Student: The target is a bacterial cysteine dioxygenase type I: MEPMDANTSHEHLSGNAVTWPAELDALRADPRHHRLLFENEIVRVLDTLIQPGDITELHTHCFAAALYVVSWSDFIRYDEKGNVILDSRSLSKTPEPNTALWTSAIDPHRLRNVGTAPLHIISTELKLYHETV
The starting design is a 64-residue minibinder: MMTEQEKVLKYFQDIIDNPSYAEKPKKAARILKEVIEKYYPDGKDEEGLLKIKEYYEDKFIQWA

Computed backbone of the complex, before any changes:
């Protein structure tokens, strides 16, 4: 059976107009750093943990999510071509542990932990939410 | 000593000039640099300058 069947479409990676192949989903593409904690029809909860010096595989998150910061570390985010999208070391403000953040769906990327602490995030992905703007 | 305006312009210029950066963040940096040059030419609105930098950062600080 071919791995690229009809359900690589909108139903499993759907968020705001996301069309990426299912194999790029974080749980499939980068299982070393992403662990499933809970899932139902409404939410998917991921445990993301990236140790200092590690870099993820190329992956995407097709849903917007609420994030809980367990541990923060500086990172560089790269696009699929290896170019820098963001270097967190240049940010004006950094999140504190035990706070929450919001994120939109994320195009395919790699994340490198360039700090000295674990980058540890619990994300609650909203499977039915659709951003209009 | 650099003014706040000079610091924010340098922040964007360093992104624009870095060949390792993707085009999407570079394009945003160019646009916001032009906004600063046109609407904040004397640098007196330091709070507004910081808000422009924070606006850019919020667009690219997507997690996980």
């Amino acid at each position: 059976m071919e791995p690229m069947d009809a359900n690589t479409s909108h139903e499993h990676l759907s968020g705001n107009a996301v069309t990426w192949p299912a194999e790029l989903d974080a749980l499939r593409a980068d299982p070393r750093h992403h662990r499933l904690l809970f899932e139902n029809e409404i939410v998917r909860v991921l445990d993301t943990l990236i140790q200092p010096g590690d870099i993820t595989e190329l992956h995407t998150h097709c849903f917007a999510a609420a994030l809980y910061v367990v541990s923060w570390s500086d990172f560089i985010r790269y696009d699929e071509k290896g170019n820098v999208i963001l270097d967190s070391r240049s940010l004006s403000k950094t999140p504190e542990p035990n706070t929450a953040l919001w994120t939109s769906a994320i195009d395919p990327h790699r994340l490198r932990n360039v700090g000295t602490a674990p980058l540890h995030i619990i994300s609650t992905e909203l499977k039915l939410y659709h951003e209009t703007v | 000593m650099m003014t706040e305006q000079e610091k924010v312009l340098k922040y964007f210029q360093d992104i624009i000039d870095n060949p390792s950066y993707a085009e999407k963040p570079k394009k945003a940096a160019r646009i916001l640099k032009e906004v600063i040059e046109k609407y904040y030419p004397d640098g007196k609105d330091e709070e507004g300058l910081l808000k422009i930098k924070e606006y850019y950062e919020d667009k690219f600080i997507q997690w996980a």
Where do they meet?

Tutor: All structures and binding effects here are computed, not measured in a laboratory. The binder's S20–A22 loop lies along target V84, its third helix meets target L86, L91 and S92, and its tail, residues 61–64, reaches target R77 and a site lined with hydrophobic residues and histidines. Each round is compared with the reference, the best design so far.

Student: Is predicted binding increased, decreased or unchanged by W63→G?

Tutor: Greatly increased, and this becomes the reference. The tail's tryptophan packs against target L67, W72, F75, P95, L101 and I121. Glycine gives that up, but its backbone hydrogen-bonds to target R77 and T103, and the backbone of binder I61 also reaches R77. A flexible tail may settle in a way that outweighs the lost packing.

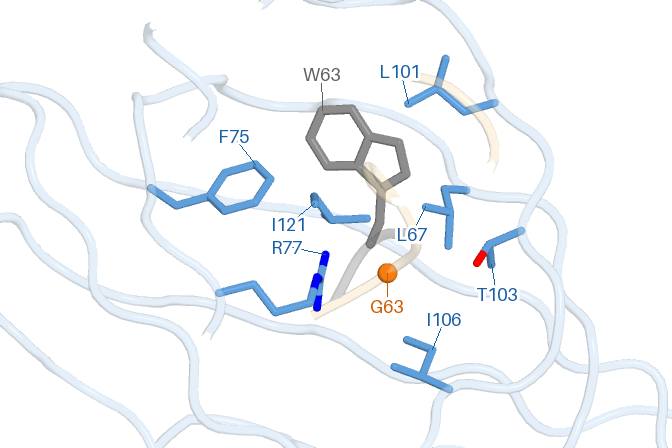
W63→G, with the old side chain gray, the new residue orange and target residues, including F75, R77 and T103, blue. Dashes in these pictures mark polar contacts in a single prediction; the text counts only contacts that most of the models share.

Student: Would A64→P strengthen the binder's grip?

Tutor: Yes, predicted binding strengthens, and the mutation is kept. The reference's terminal alanine makes backbone hydrogen bonds to target H34 and H59. Proline bonds to target H59 and H109 and adds packing against T48 and I121. Its rigid ring probably seats the tail, although binder Y11 and K53 lose some packing.

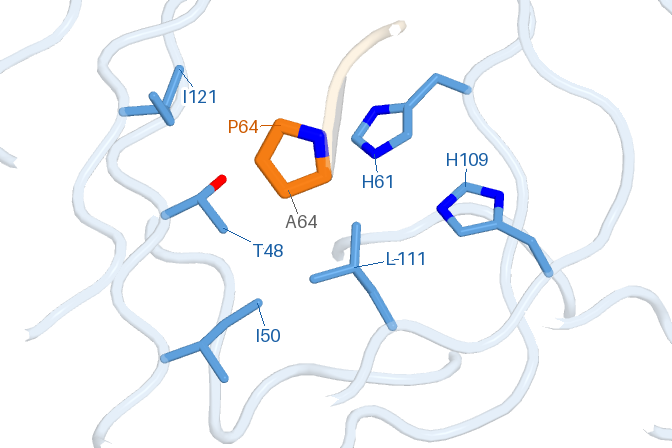
A64→P beside target T48, H109 and I121.

Student: What does G63→V do to the interaction?

Tutor: It loosens the modelled interaction greatly, so glycine stays. Glycine's backbone bonds to target R77, whereas the valine variant cannot be placed reliably. Together with the tryptophan result, this suggests that the position needs glycine's small size or backbone freedom.

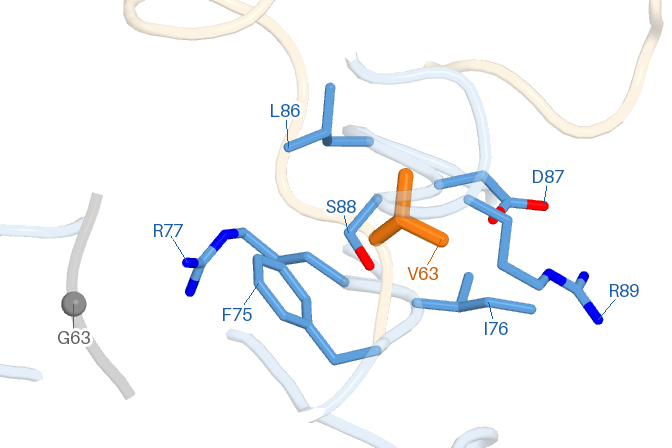
G63→V, laid onto the reference's pose, near target F75, R77 and L86.

Student: How would you classify the effect of K59→L/I61→L/Q62→G?

Tutor: Predicted binding increases, and all three enter the reference. Binder position 59, in helix 3, has no steady contact either way. At 61, leucine keeps target L86 and the backbone bond to R77, trading W72, L91 and P95 for F75. At 62, glycine exchanges packing against target I106 for a backbone bond to R77. Binder F60 also gains a bond to R77, and binder K53 one to target S90, while the proline loses target H109. The tail may wrap around the arginine better, but no single mutation can take the credit.

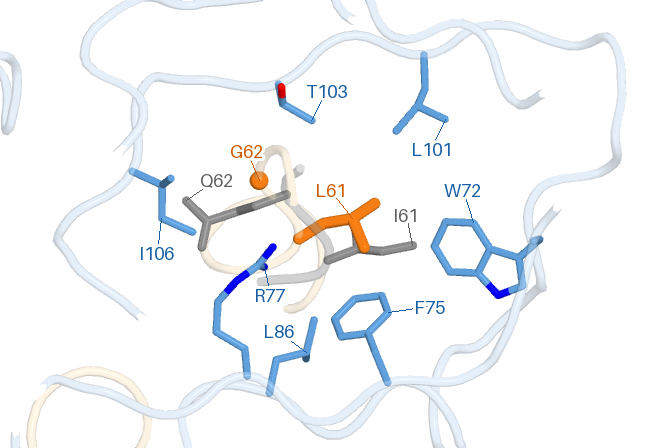
I61→L/Q62→G among target F75, R77, L86 and I106.

Student: Would A22→N give a firmer hold?

Tutor: No, the predicted hold weakens, and alanine stays. This loop position keeps its backbone bond to target V84, and asparagine adds a hydrogen bond to target D79 and packing against I85. These gains don't explain the decline.

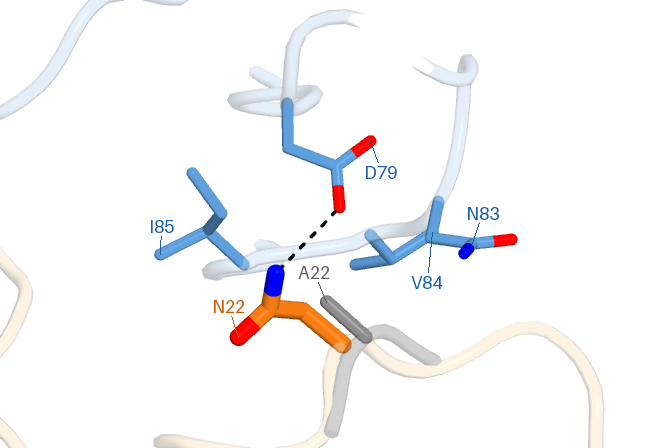
A22→N near target D79, V84 and I85.

Student: Say what K53→H does to the interaction.

Tutor: It is predicted to loosen it, so lysine stays. From helix 3, lysine hydrogen-bonds to target S92 and the backbone of S90. Histidine only grazes S92, probably lacking the reach.

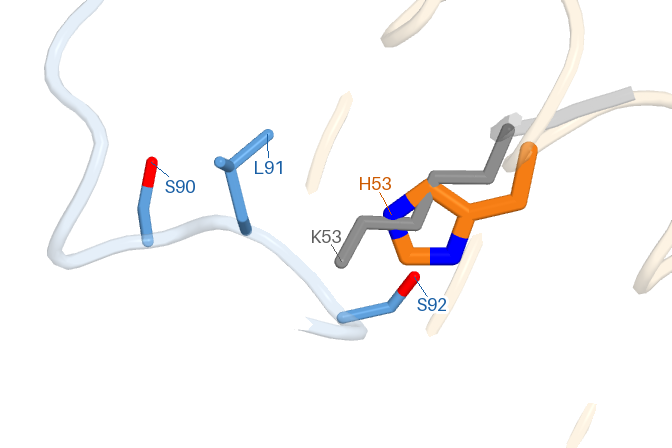
K53→H beside target S90, L91 and S92.

Student: Does E4→M increase binding, decrease it or leave it unchanged?

Tutor: Predicted binding is about unchanged, and the reference stands. Neither residue at this helix 1 position makes lasting contact with the target.

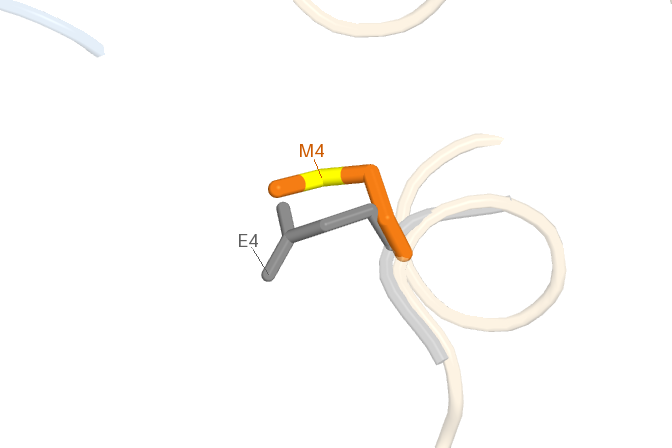
E4→M, with no target residue close enough to draw.

Student: Would P19→L/A22→G/L61→F strengthen the grip?

Tutor: No, the modelled grip weakens, and none is kept. In the binder's loop, position 19 loses a faint contact with target N83, while 22 keeps its backbone bond to V84. In the tail, phenylalanine retains leucine's contacts and adds target W72, L91, P95 and L101. However, the pose shifts and binder K53 loses its bond to target S90. The larger ring or a looser loop could be responsible.

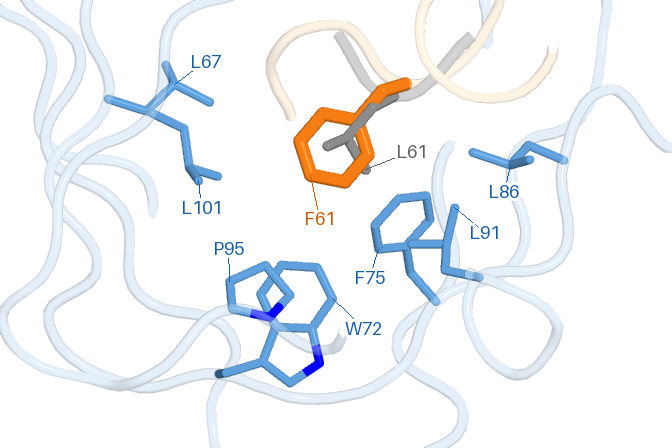
L61→F among target W72, F75, L86 and L91.

Student: What does L61→N do?

Tutor: It loosens the predicted interaction, so leucine stays. Asparagine still touches target L86 but loses the F75 packing and the backbone bond to R77. A polar amide seems poorly suited to this hydrophobic patch.

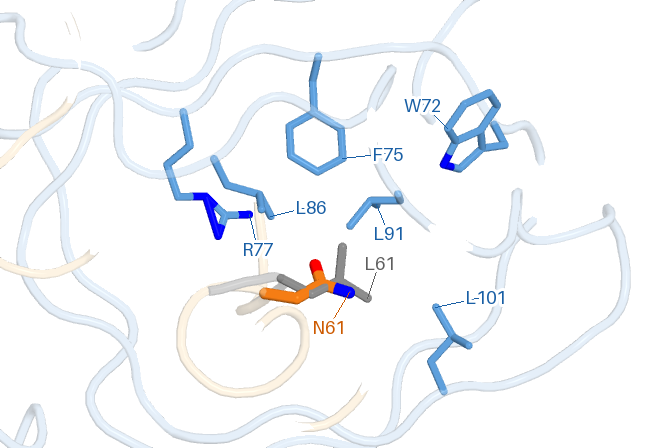
L61→N near target F75, R77 and L86.

Student: Classify the effect of L49→I on binding.

Tutor: Essentially unchanged in the prediction, so the reference holds. This helix 3 position has no steady target partner with either side chain.

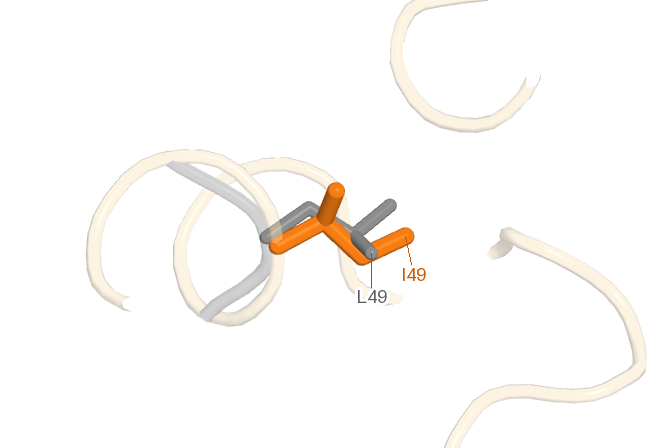
L49→I, with no target residue within drawing range.

Student: Would P64→E make the binder hold more tightly?

Tutor: No, predicted binding is far weaker, and proline stays. Proline packs against target T48 and I121, with backbone bonds to H34 and H59. Glutamate keeps no stable contact, and the binder takes a different pose. A flexible, charged side chain probably cannot sit where the compact ring does.

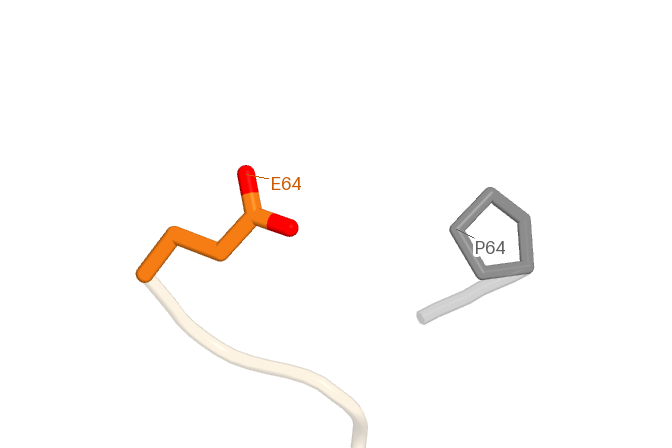
P64→E, with the reference binder laid onto the variant's pose and no target residue close enough to draw.

Student: Say what F60→Y does to the interaction.

Tutor: The computed interaction loosens, so phenylalanine remains. Both rings, at the end of helix 3, rest against target I85 and L86, and the backbone bond to R77 persists. The contacts don't explain the loss, though the hydroxyl may be costly beside these nonpolar residues.

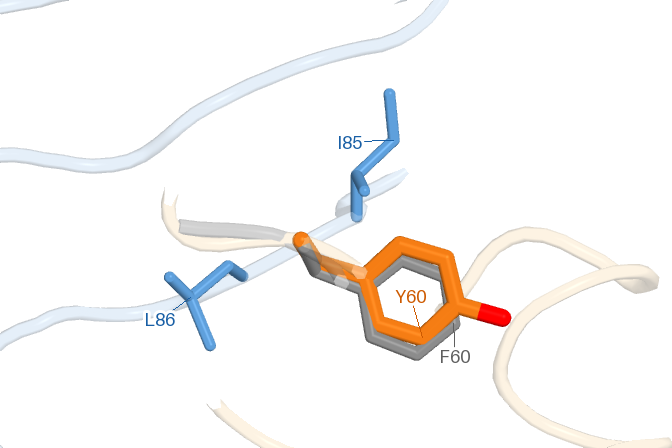
F60→Y beside target I85 and L86.

Student: Is binding increased, decreased or unchanged with E4→M/L9→I/S20→D?

Tutor: It is predicted to be about unchanged, and none is carried forward. The two helix 1 positions have no steady target contact before or after. Binder position 20 bonds to target V84 backbone to backbone, which aspartate can do just as serine does.

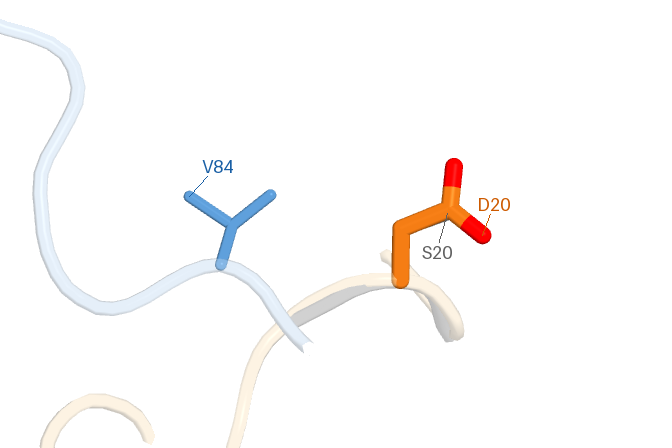
S20→D beside target V84.

Student: Would Y21→N strengthen binding?

Tutor: No, it is expected to weaken it, so tyrosine stays. The loop's aromatic ring packs against target V84, whereas asparagine only brushes N83 and V84. Binder A22 gains contact with target I85, apparently too little to compensate.

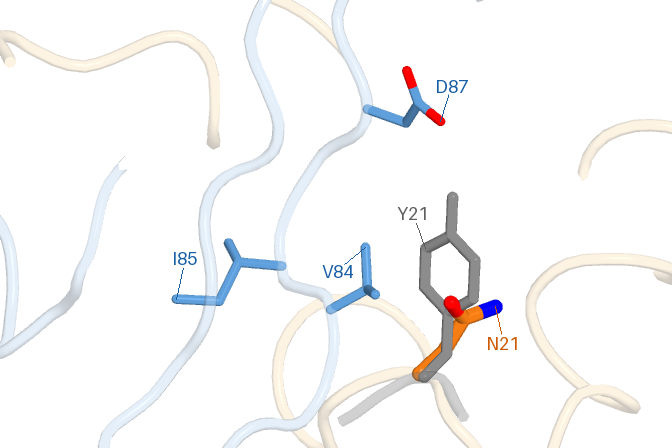
Y21→N near target V84, I85 and D87.

Student: What does E57→R do to the interaction?

Tutor: It loosens the predicted interaction sharply and is not kept. Glutamate in helix 3 packs against target L91 and S92 and hydrogen-bonds to both the side chain and backbone of S92. Arginine keeps only L91. Binder K53 also loses its bond to target S90, though binder L61 gains target W72. The serine likely needs a hydrogen-bond acceptor here, which arginine's side chain cannot supply.

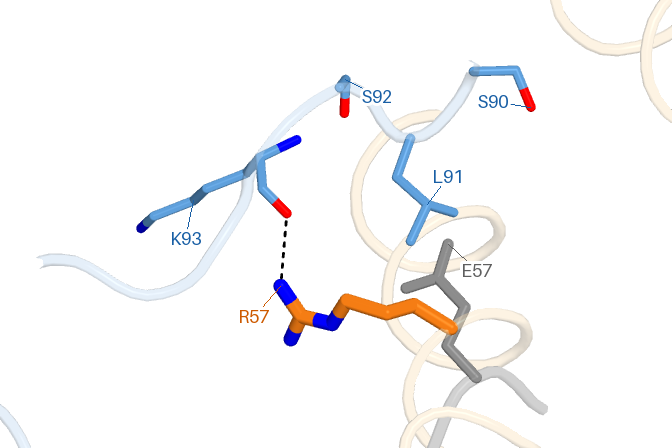
E57→R beside target S90, L91, S92 and K93.

Student: How would you classify Y11→N?

Tutor: Predicted binding decreases, and tyrosine stays. In the reference, this helix 1 ring leans on target S90. Asparagine makes no steady contact, perhaps because it is too short, and binder L61 loses its packing against target F75.

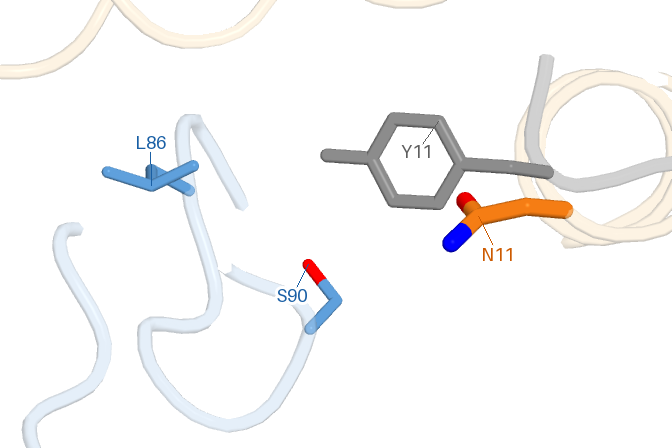
Y11→N near target L86 and S90.

Student: Which design is best overall?

Tutor: The one carrying K59→L/I61→L/Q62→G/W63→G/A64→P, with a confidently modelled interface and far better predicted binding than the start: MMTEQEKVLKYFQDIIDNPSYAEKPKKAARILKEVIEKYYPDGKDEEGLLKIKEYYEDLFLGGP

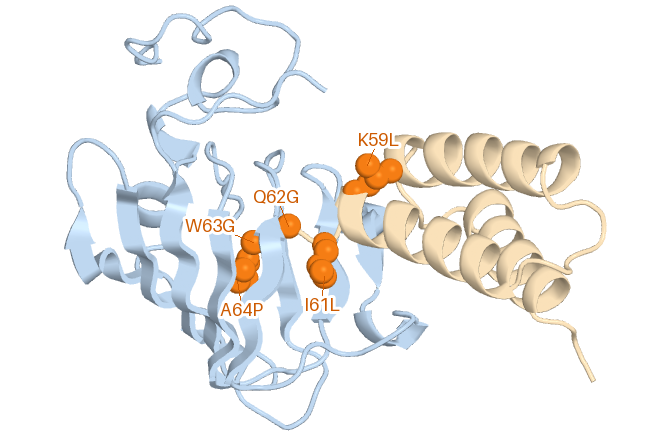
The final complex, with the target pale blue, the binder pale orange and side chains that differ from the start as orange spheres.

Student: What does this target want from a binder?

Tutor: The predictions favor a tail that offers its backbone to target R77, with glycine at binder position 63 and perhaps 62, then proline at 64 against target T48 and I121. They favor hydrophobic F60 and L61 on the binder to cover target F75, I85 and L86. For the target's S90–S92 stretch, they favor a long donor at binder 53, an acceptor such as glutamate at 57, and tyrosine at 11. Target V84 suits backbone pairing with binder 20 and 22, with an aromatic ring between them and alanine at 22.

On the binder, they disfavor bulk at 63, glutamate at 64, arginine at 57, histidine at 53, tyrosine at 60, and asparagine at 11, 21, 22 or 61. Extra contacts alone do not ensure better predicted binding.